The target was a DUF3876 domain-containing protein from Bacteroidales, and the sequence used may represent just one domain of it. An antibody Fv was modelled against a site made of several strands, adjoining loops and a short stretch of helix.

Target sequence: MEYETLFPLYWICGEWKSSRKSPPVTVFRDGGTYKIALTYHLDAVVVGTIHQSGGIIWADLLGRVQLAYDREEDRLVLATEEIYVRADDS

Starting design: VH: QVQLQESGPGLVKPSETLSLTCTVSGGSIRGHYWSWVRQPPGKGLEWIGYIFFRGLTRYNPSLKSRLTISVDMSKSQFSLTLSSATAADTAVYYCARAPSLTESNNFDYWGQGTLVTVSS VL: DIVMTQSPLSLPVTPGEPASISCRSSQSLEDDEGKLLLAWYLQKPGQSPQLLIYLASKRASGVPDRFSGSGSGTDFTLKISRVEAEDVGVYYCMQSLHFPYTFGQGTRLEIK

Here is the predicted structure of the unmutated complex.
């Protein structure tokens, strides 16, 4: 599978879910930046700012987490391993 | 059709807390920023702040120490409280919606506005 | 805070004629993707504001094509190609790049 490591950030805005038990993800615009929120159990939310530098897109989620996007299948990939699909209830 | 409606007391005494509620109908509360904007009589618009669902907030620094915005998903409502009201808080208050899941972040729907007067 | 300065503050116009409103920001409104986070709102007499233009040049849904927006960096313009009576009101620009979001002071458009 081929993943894009550079893409317009508005392409990944929305609600995302994982088939594994990883937290649901929301990608959203917040003023001049894009943010990614991970929603854990008991409504605990971790929010990171999405950056674009060095030919890659990454989020500051208590460490650097690379984002990639599969345009053909509309899948978001976190840290090169966790695959997300759009949530039905956007 | 999405509609927003402000409600709350039109008169607030100085030093008391200004409280307003915006009721959202005709659409989902998820996936949007829920915002407050105010306009003193005869003057321009001032952004107060917004809430994204589940409590993610941004507040105008000029008001931040007195300001709370909250959301009640079960009632499709979001609320504004502004403590220690003064005459400078007299304004028409609007609730407004902004998209969060797209490239833009402008206010695409507005309530009718409600005048709140802070006076003894 | 980013200061948004509009001119003119008052704009009397003859129906059928063009109108132009300027908005200047104290800092660039261009984000890292090259998007200009500048919007225009119209507040008609006795009404709430309504969105006209977003991302500096895109018309909101239902806005007539006689309204157009343009600009770059810190200088933005709203144009109305042929003013109609229903266009009367106060026009505000707003930036949404930096917190807090800030509005211009408004331009009152009136029919002569």

All structures and outcomes here came from computational prediction, and none was confirmed by experiment. Numbering is sequential along each chain and follows no antibody scheme. Binder residues carry VH or VL, and residues without a prefix belong to the target.

The starting interface centered on the target segment from F28 to G32, with L9 and Y10 also engaged. Each candidate was compared with the parent, meaning the best design up to that point.

## Candidate 1

VH L101F and VH E103R changed two residues in CDR-H3. The leucine had rested against G14 and F28, while the glutamate lay against Y10 and hydrogen-bonded to R29 through its own backbone. The pair was strongly disfavored by the calculation. No reliable pose emerged, so the effect of the larger ring could not be separated from that of the charge reversal. The starting design remained the parent.

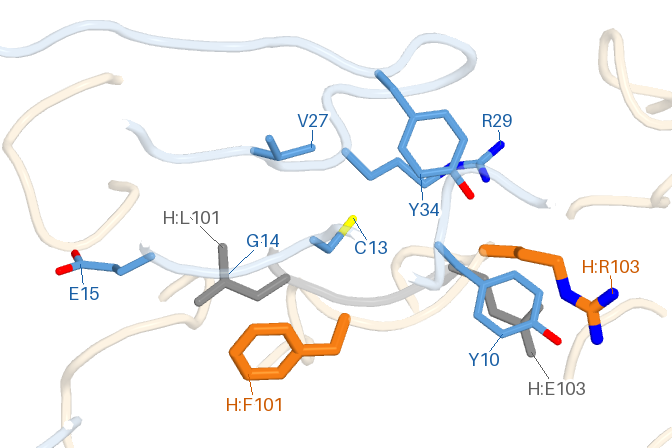
VH L101F and VH E103R near Y10, G14 and R29, with old side chains in gray, new ones in orange and target residues in blue. Only one of the repeated predictions is pictured each time, with dashes for its possible hydrogen bonds; the description keeps to bonds found in a majority of the models.

## Candidate 2

VH L101F and VH E103P were combined with VH Y33F and VH R58N. Beyond the CDR-H3 contacts just described, the tyrosine had touched F28 and bonded to the R29 backbone, and the arginine had formed a salt bridge with D30. The modelled interaction got much weaker. The complex was too uncertain to interpret, although losing polar partners and restricting the loop with proline were both plausible costs.

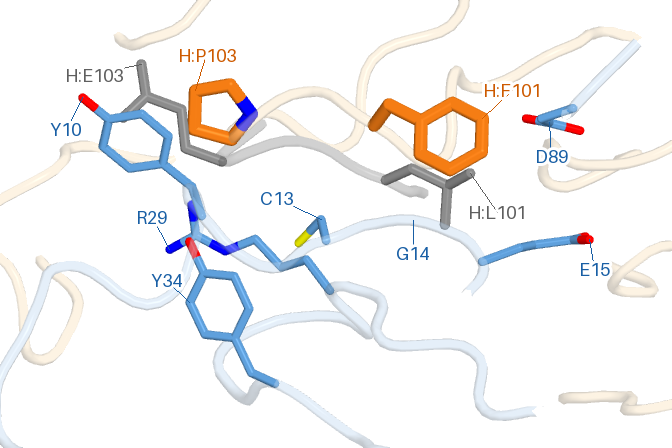
VH L101F and VH E103P beside Y10, G14, E15 and R29.

## Candidate 3

VH N105K and VL Y101D replaced two residues that each hydrogen-bonded to the backbone of G31. Together they were predicted to weaken binding greatly. The binder could not be placed with confidence. Glycine leaves its backbone open to close approach, and the charged replacements may have lacked the geometry to use it.

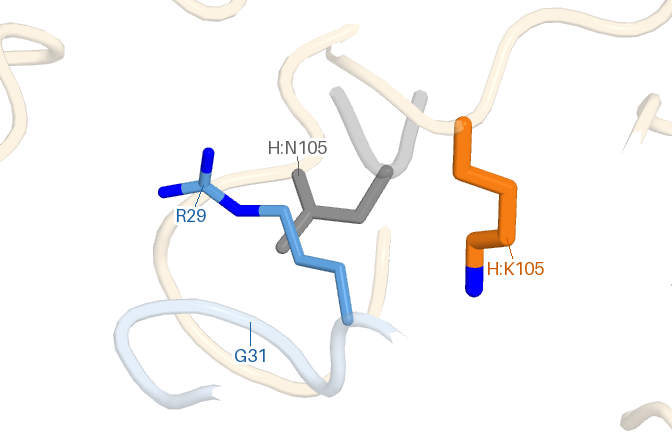
VH N105K with R29 and G31.

## Candidate 4

VH L101K and VH T102K put adjacent lysines in CDR-H3, where the leucine had covered G14 and F28 and the threonine had grazed Y10, C13, R29 and Y34. This was computed to be unfavorable. No dependable structure resulted, but placing charge on a largely nonpolar contact probably carried a desolvation cost.

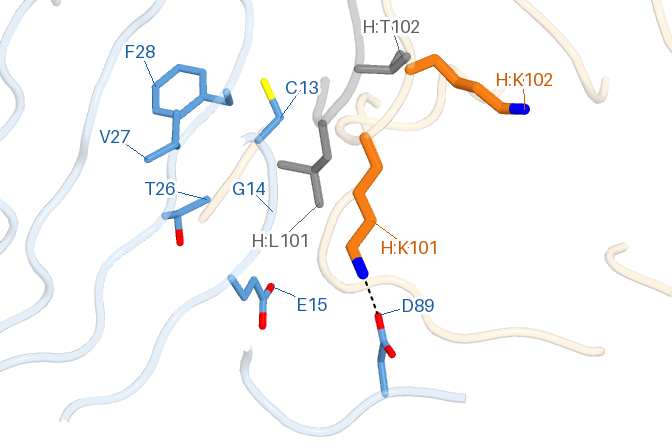
VH L101K and VH T102K near C13, G14, E15 and F28.

## Candidate 5

VH F53T and VL F99K removed two aromatic rings, the first only brushing E15 and the second lying against D30 and G31. Predicted binding was essentially unchanged, and the parent was retained. The threonine settled against E15, whereas the lysine found no stable partner. New contacts elsewhere with T26, F28 and R29 may have offset the losses, which included the hydrogen bond from VH Y50 to D30.

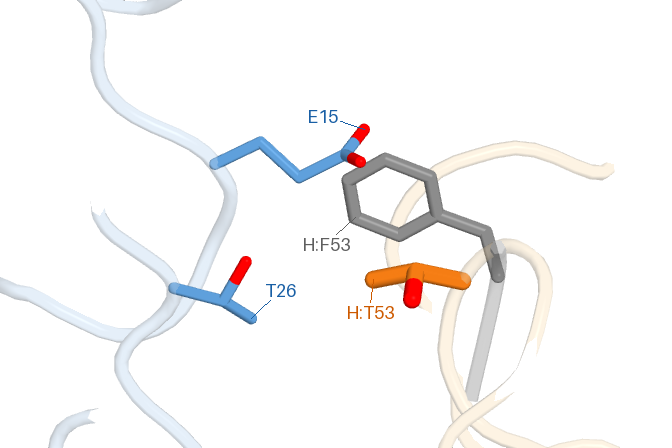
VH F53T beside E15 and T26, with the old binder superimposed on the new pose.

## Candidate 6

This candidate carried VH Y50F, VH F53V, VH E103D and VL E33P. The original VH residues had met D30, E15 (lightly), and Y10 with R29, respectively, while the VL glutamate had hydrogen-bonded to Y34 and the L9 backbone. The calculation disfavored the set by a wide margin and gave no trustworthy pose. Loss of the hydroxyl and the VL carboxylate could have left hydrogen bonds unsatisfied in two parts of the site.

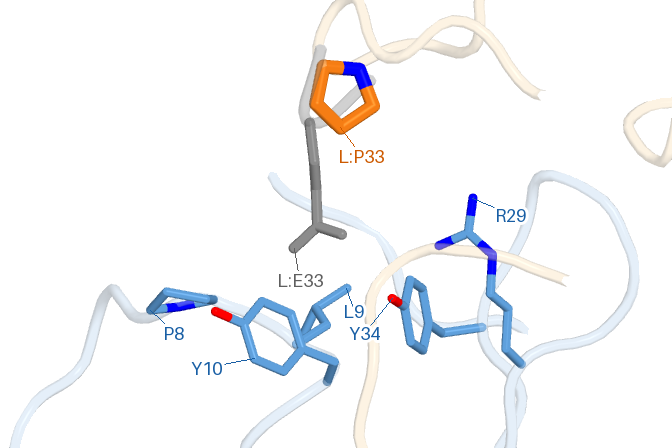
VL E33P near L9, Y10 and Y34.

## Candidate 7

VH L56R replaced a leucine lying on F28, and VH S104L replaced a serine just within reach of R29. The result was computed to be highly unfavorable. With the binding arrangement unresolved, one possible explanation was that arginine suited the hydrophobic surface around F28 poorly.

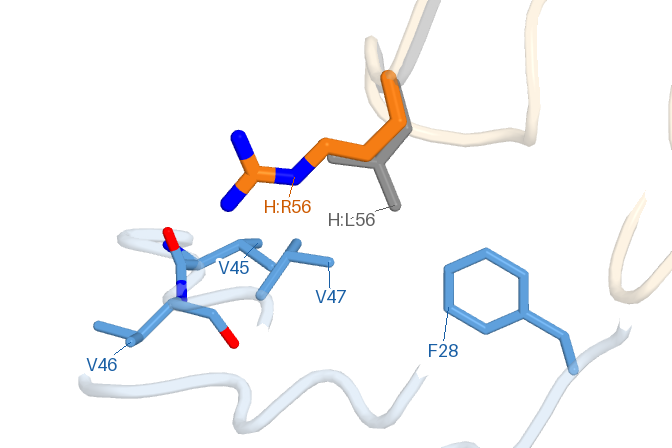
VH L56R near F28, V45 and V47, with the variant superimposed on the parent's pose.

## Candidate 8

VH S100T and VH E103R altered two residues whose backbones bonded to R29. In the same candidate, VL F99P and VL Y101F altered the rings covering D30 and G31. The modelled interaction got weaker, and the new contacts could not be established. The missing tyrosine hydroxyl, a likely partner for the G31 backbone, may have mattered, as may a change in loop shape.

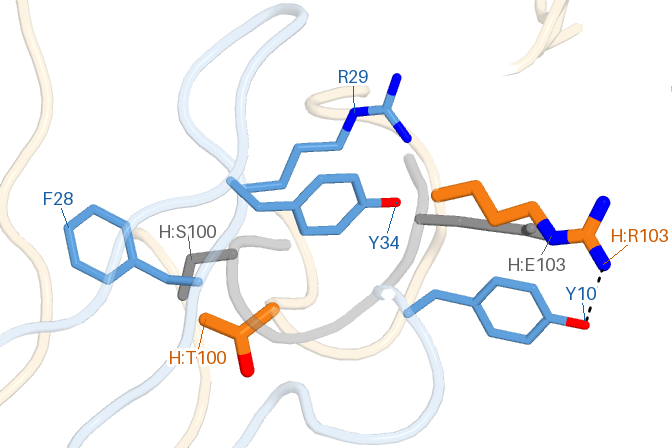
VH E103R and VH S100T with Y10, F28 and R29.

## Candidate 9

VH F52I exchanged an aromatic contact on F28 for an aliphatic side chain, and VL L37F made the opposite exchange against R29. These substitutions were predicted to weaken binding. No clear pose was obtained, but the outcome suggested that shape mattered at one or both positions, since both stayed hydrophobic.

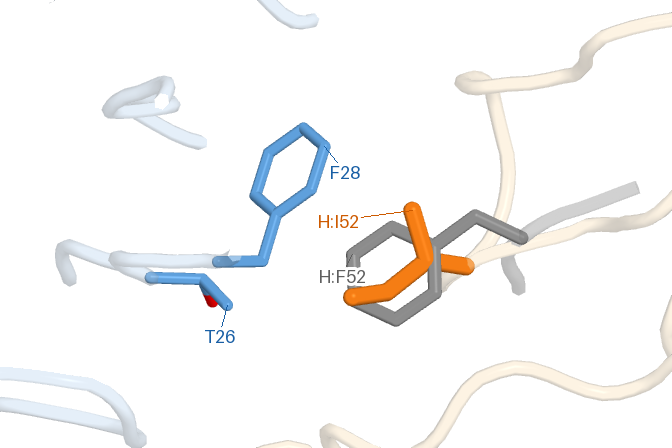
VH F52I beside T26 and F28.

## Candidate 10

VH Y33K, VH F53L, VH L56I and VH T102A came together. The tyrosine had engaged F28 and R29, the leucine had touched F28, and the other two had made only glancing contacts. The calculation was about neutral, so none was carried forward. Lysine preserved the bond to the R29 backbone, and isoleucine reached V45 and V47 as well as F28. That gain may have been cancelled by packing lost elsewhere on F28, L9 and G31.

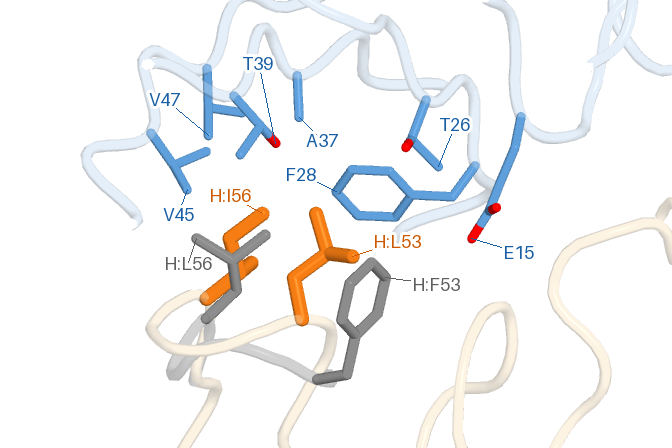
VH L56I and VH F53L near T26, F28, V45 and V47.

## Candidate 11

VH L101F was paired with VL K35N. The leucine had contacted G14 and F28, and the lysine had leaned on Y10. This combination was strongly favored by the calculation and became the new parent.

The phenylalanine spread across C13, G14, E15, T26, V27 and F28, while the asparagine only skimmed Y34 and VL E33 lost its packing there. A broad ring covering two neighboring stretches of the target was the likeliest source of the gain, although neither substitution was tested alone. The same ring had appeared in candidates 1 and 2, which suggested that its companions there, including the replacements of VH E103, had been costly.

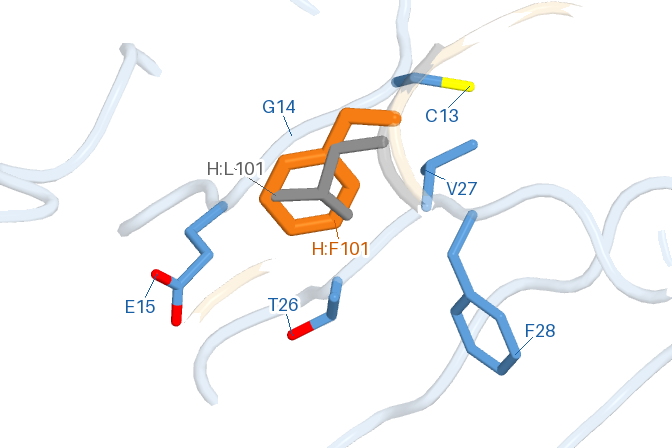
VH L101F with C13, G14, E15, T26, V27 and F28.

## Candidate 12

The new parent received VH R30S, VH F52L, VH N105R and VL L97S. In that order, the old residues had formed a salt bridge with E15, covered T26 and F28, bonded to the R29 and G31 backbones, and paired backbone to backbone with G32. Predicted binding weakened sharply, leaving no credible pose. Arginine may have been too long for the asparagine's place, and serine could not have kept the salt bridge.

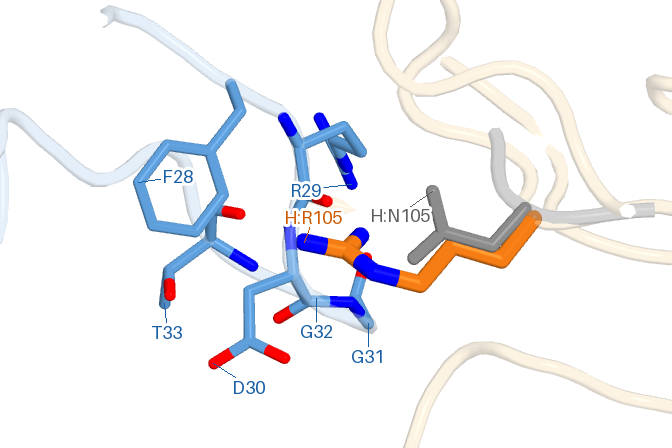
VH N105R near R29, D30 and G31, with the variant superimposed on the parent's pose.

## Candidate 13

VH R30D, VH F52E and VH F53Y changed residues facing E15, T26 and F28, and VL L97S changed the backbone partner of G32. The set was computed to be very unfavorable. Its geometry remained uncertain, but aspartate could have repelled E15, and glutamate seemed a poor match for the ring of F28.

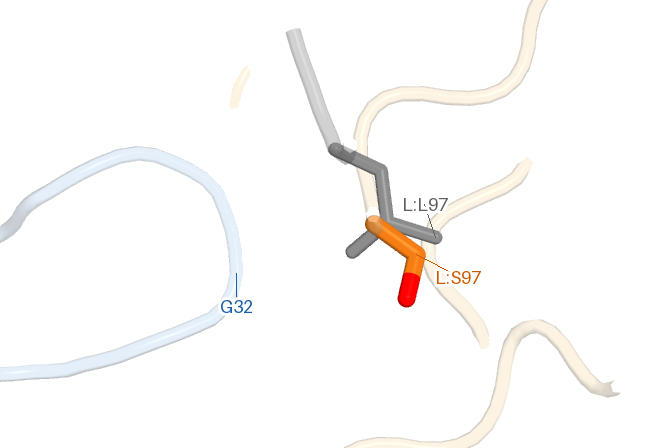
VL L97S beside G32.

## Candidate 14

VH F52T, VH R54K and VH L56H accompanied the reversion VH F101L. In the parent, VH R54 had bonded to E15 and T26, and the other three had all contacted F28. The modelled interaction became far weaker.

The restored leucine reached only C13, G14 and F28, and the threonine scarcely met F28. New hydrogen bonds from lysine to T39 and from histidine to D30 apparently could not make up for the reduced aromatic packing and the lost salt bridge.

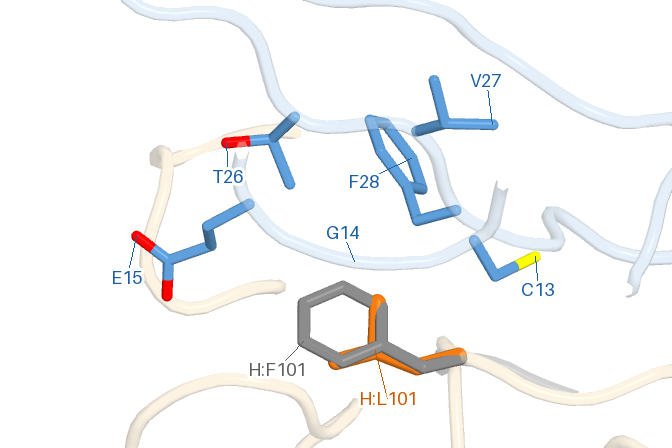
VH F101L with C13, G14, E15, T26, V27 and F28.

## Candidate 15

VH L56R and VH S104R introduced arginines where leucine had rested on F28 and serine had lightly touched R29. They were heavily disfavored by the calculation, and no pose was well defined. The parallel with candidate 7 cast suspicion on VH L56R, but both candidates also enlarged VH S104, so the cause stayed open.

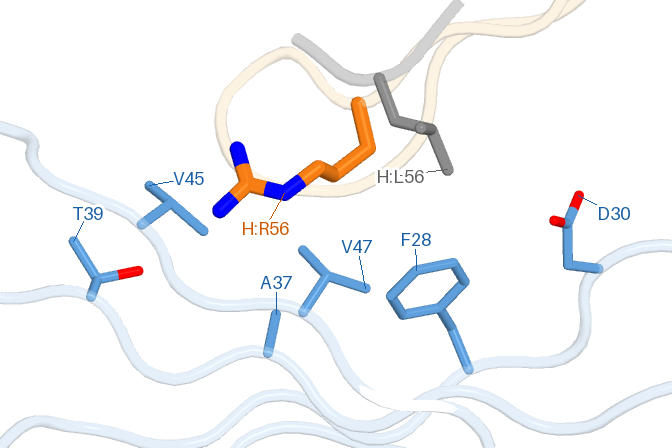
VH L56R near F28, D30, V45 and V47.

## Candidate 16

VH L56I and VH S100A were joined by VL L97F and VL F99H. The old residues had, respectively, touched F28, bonded to the R29 backbone, bonded to the G32 backbone, and covered D30 and G31. The combination was predicted to strengthen binding, and all four substitutions passed into the parent.

Both backbone bonds survived. VL F97 added packing against G32, and VL H99 gained a hydrogen bond to D30, while VH I56 made only faint contact with F28 and V47. Nearby, VH R54 traded its E15 salt bridge for packing on T39 and V45. The CDR-L3 contacts offered a reasonable explanation, though no single substitution could be credited.

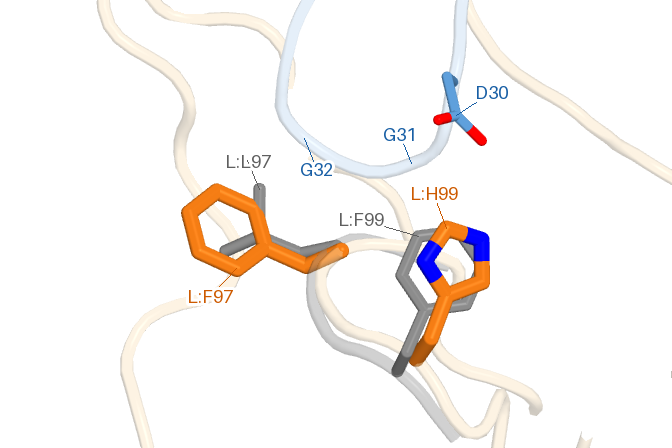
VL F99H and VL L97F beside D30, G31 and G32.

## Candidate 17

VH F52Y and VL F97Y each added a hydroxyl, to the rings lying on F28 and G32. The pair was computed to be unfavorable and was not kept. The VL tyrosine held the same contacts, but the VH tyrosine shifted from F28 to T26. VH R54 left T39 and V45 and regained E15. This rearrangement pointed to CDR-H2 as the more probable source of the penalty.

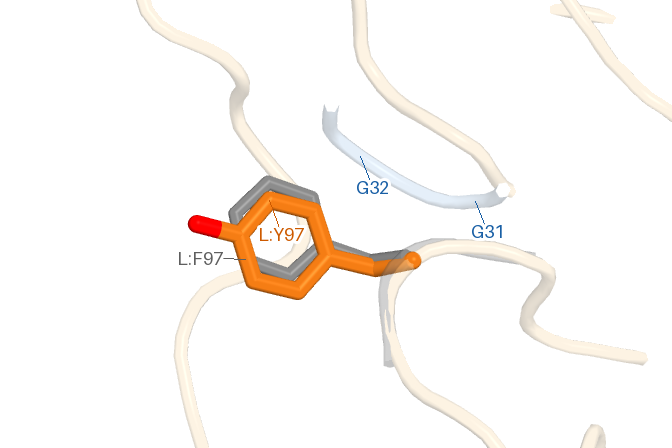
VL F97Y with G31 and G32.

## Candidate 18

VH Y33T shortened a residue bonded to the R29 backbone, and VH F101N replaced the ring spanning C13 to E15 and T26 to F28. A large weakening of binding was predicted. Threonine hardly reached R29, asparagine only grazed Y10 and C13, and VH N105 lost its bond to the R29 backbone. The smaller side chains probably sacrificed both surface coverage and backbone recognition.

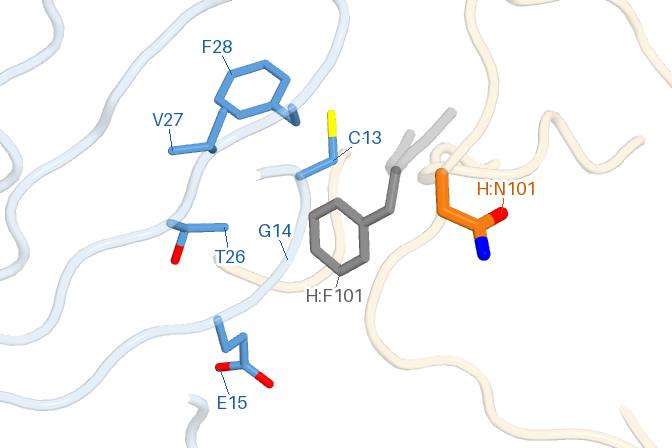
VH F101N with C13, G14, E15, T26, V27 and F28.

## The resulting design and its lessons

Candidate 16 was the best design overall and was strongly favored over the start by the calculation. It carried VH L101F and VL K35N from candidate 11, together with VH L56I, VH S100A, VL L97F and VL F99H.

Final design: VH: QVQLQESGPGLVKPSETLSLTCTVSGGSIRGHYWSWVRQPPGKGLEWIGYIFFRGITRYNPSLKSRLTISVDMSKSQFSLTLSSATAADTAVYYCARAPAFTESNNFDYWGQGTLVTVSS VL: DIVMTQSPLSLPVTPGEPASISCRSSQSLEDDEGNLLLAWYLQKPGQSPQLLIYLASKRASGVPDRFSGSGSGTDFTLKISRVEAEDVGVYYCMQSFHHPYTFGQGTRLEIK

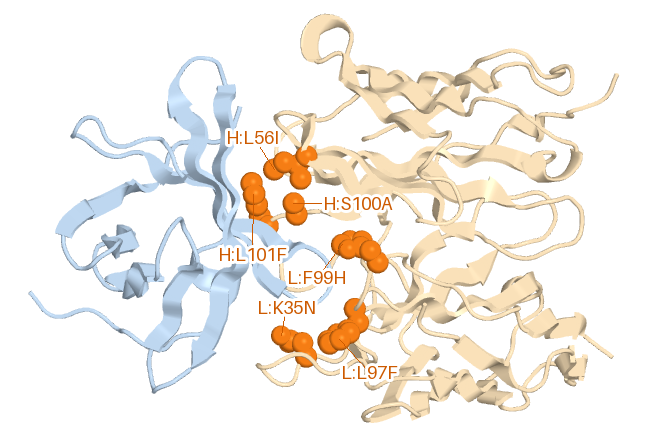
The whole final complex, with the target in pale blue, the binder in pale orange and side chains that differ from the start as orange spheres.

The predictions favored aromatic coverage of the target's strands, with phenylalanine at VH 101 across the patch around G14 and F28, and phenylalanine at VH 52 against F28. They also favored close hydrogen bonding to the backbone from R29 to G32. VH Y33, VH N105 and VL Y101 supplied this through their side chains, whereas VH 100 and VL 97 used their backbones and accommodated alanine and phenylalanine, respectively.

Around that core, the preferred model matched the target's charged groups. VL D31 met R29, VH R30 met E15, and VH R54 met D43, while VH Y50, VH R58 and VL H99 surrounded D30. Glutamates at VH 103 and VL 33 lay against the helical residues Y10 and L9.

Because substitutions always came in groups, the cautions apply to combinations. The calculation disfavored every candidate that replaced VH F52, VH E103, VH N105 or VL Y101, put a polar or charged residue at VH 101, or paired arginine at VH 56 with a bulky VH 104. It favored adding aromatic contact while keeping the hydrogen bonds to the target backbone intact.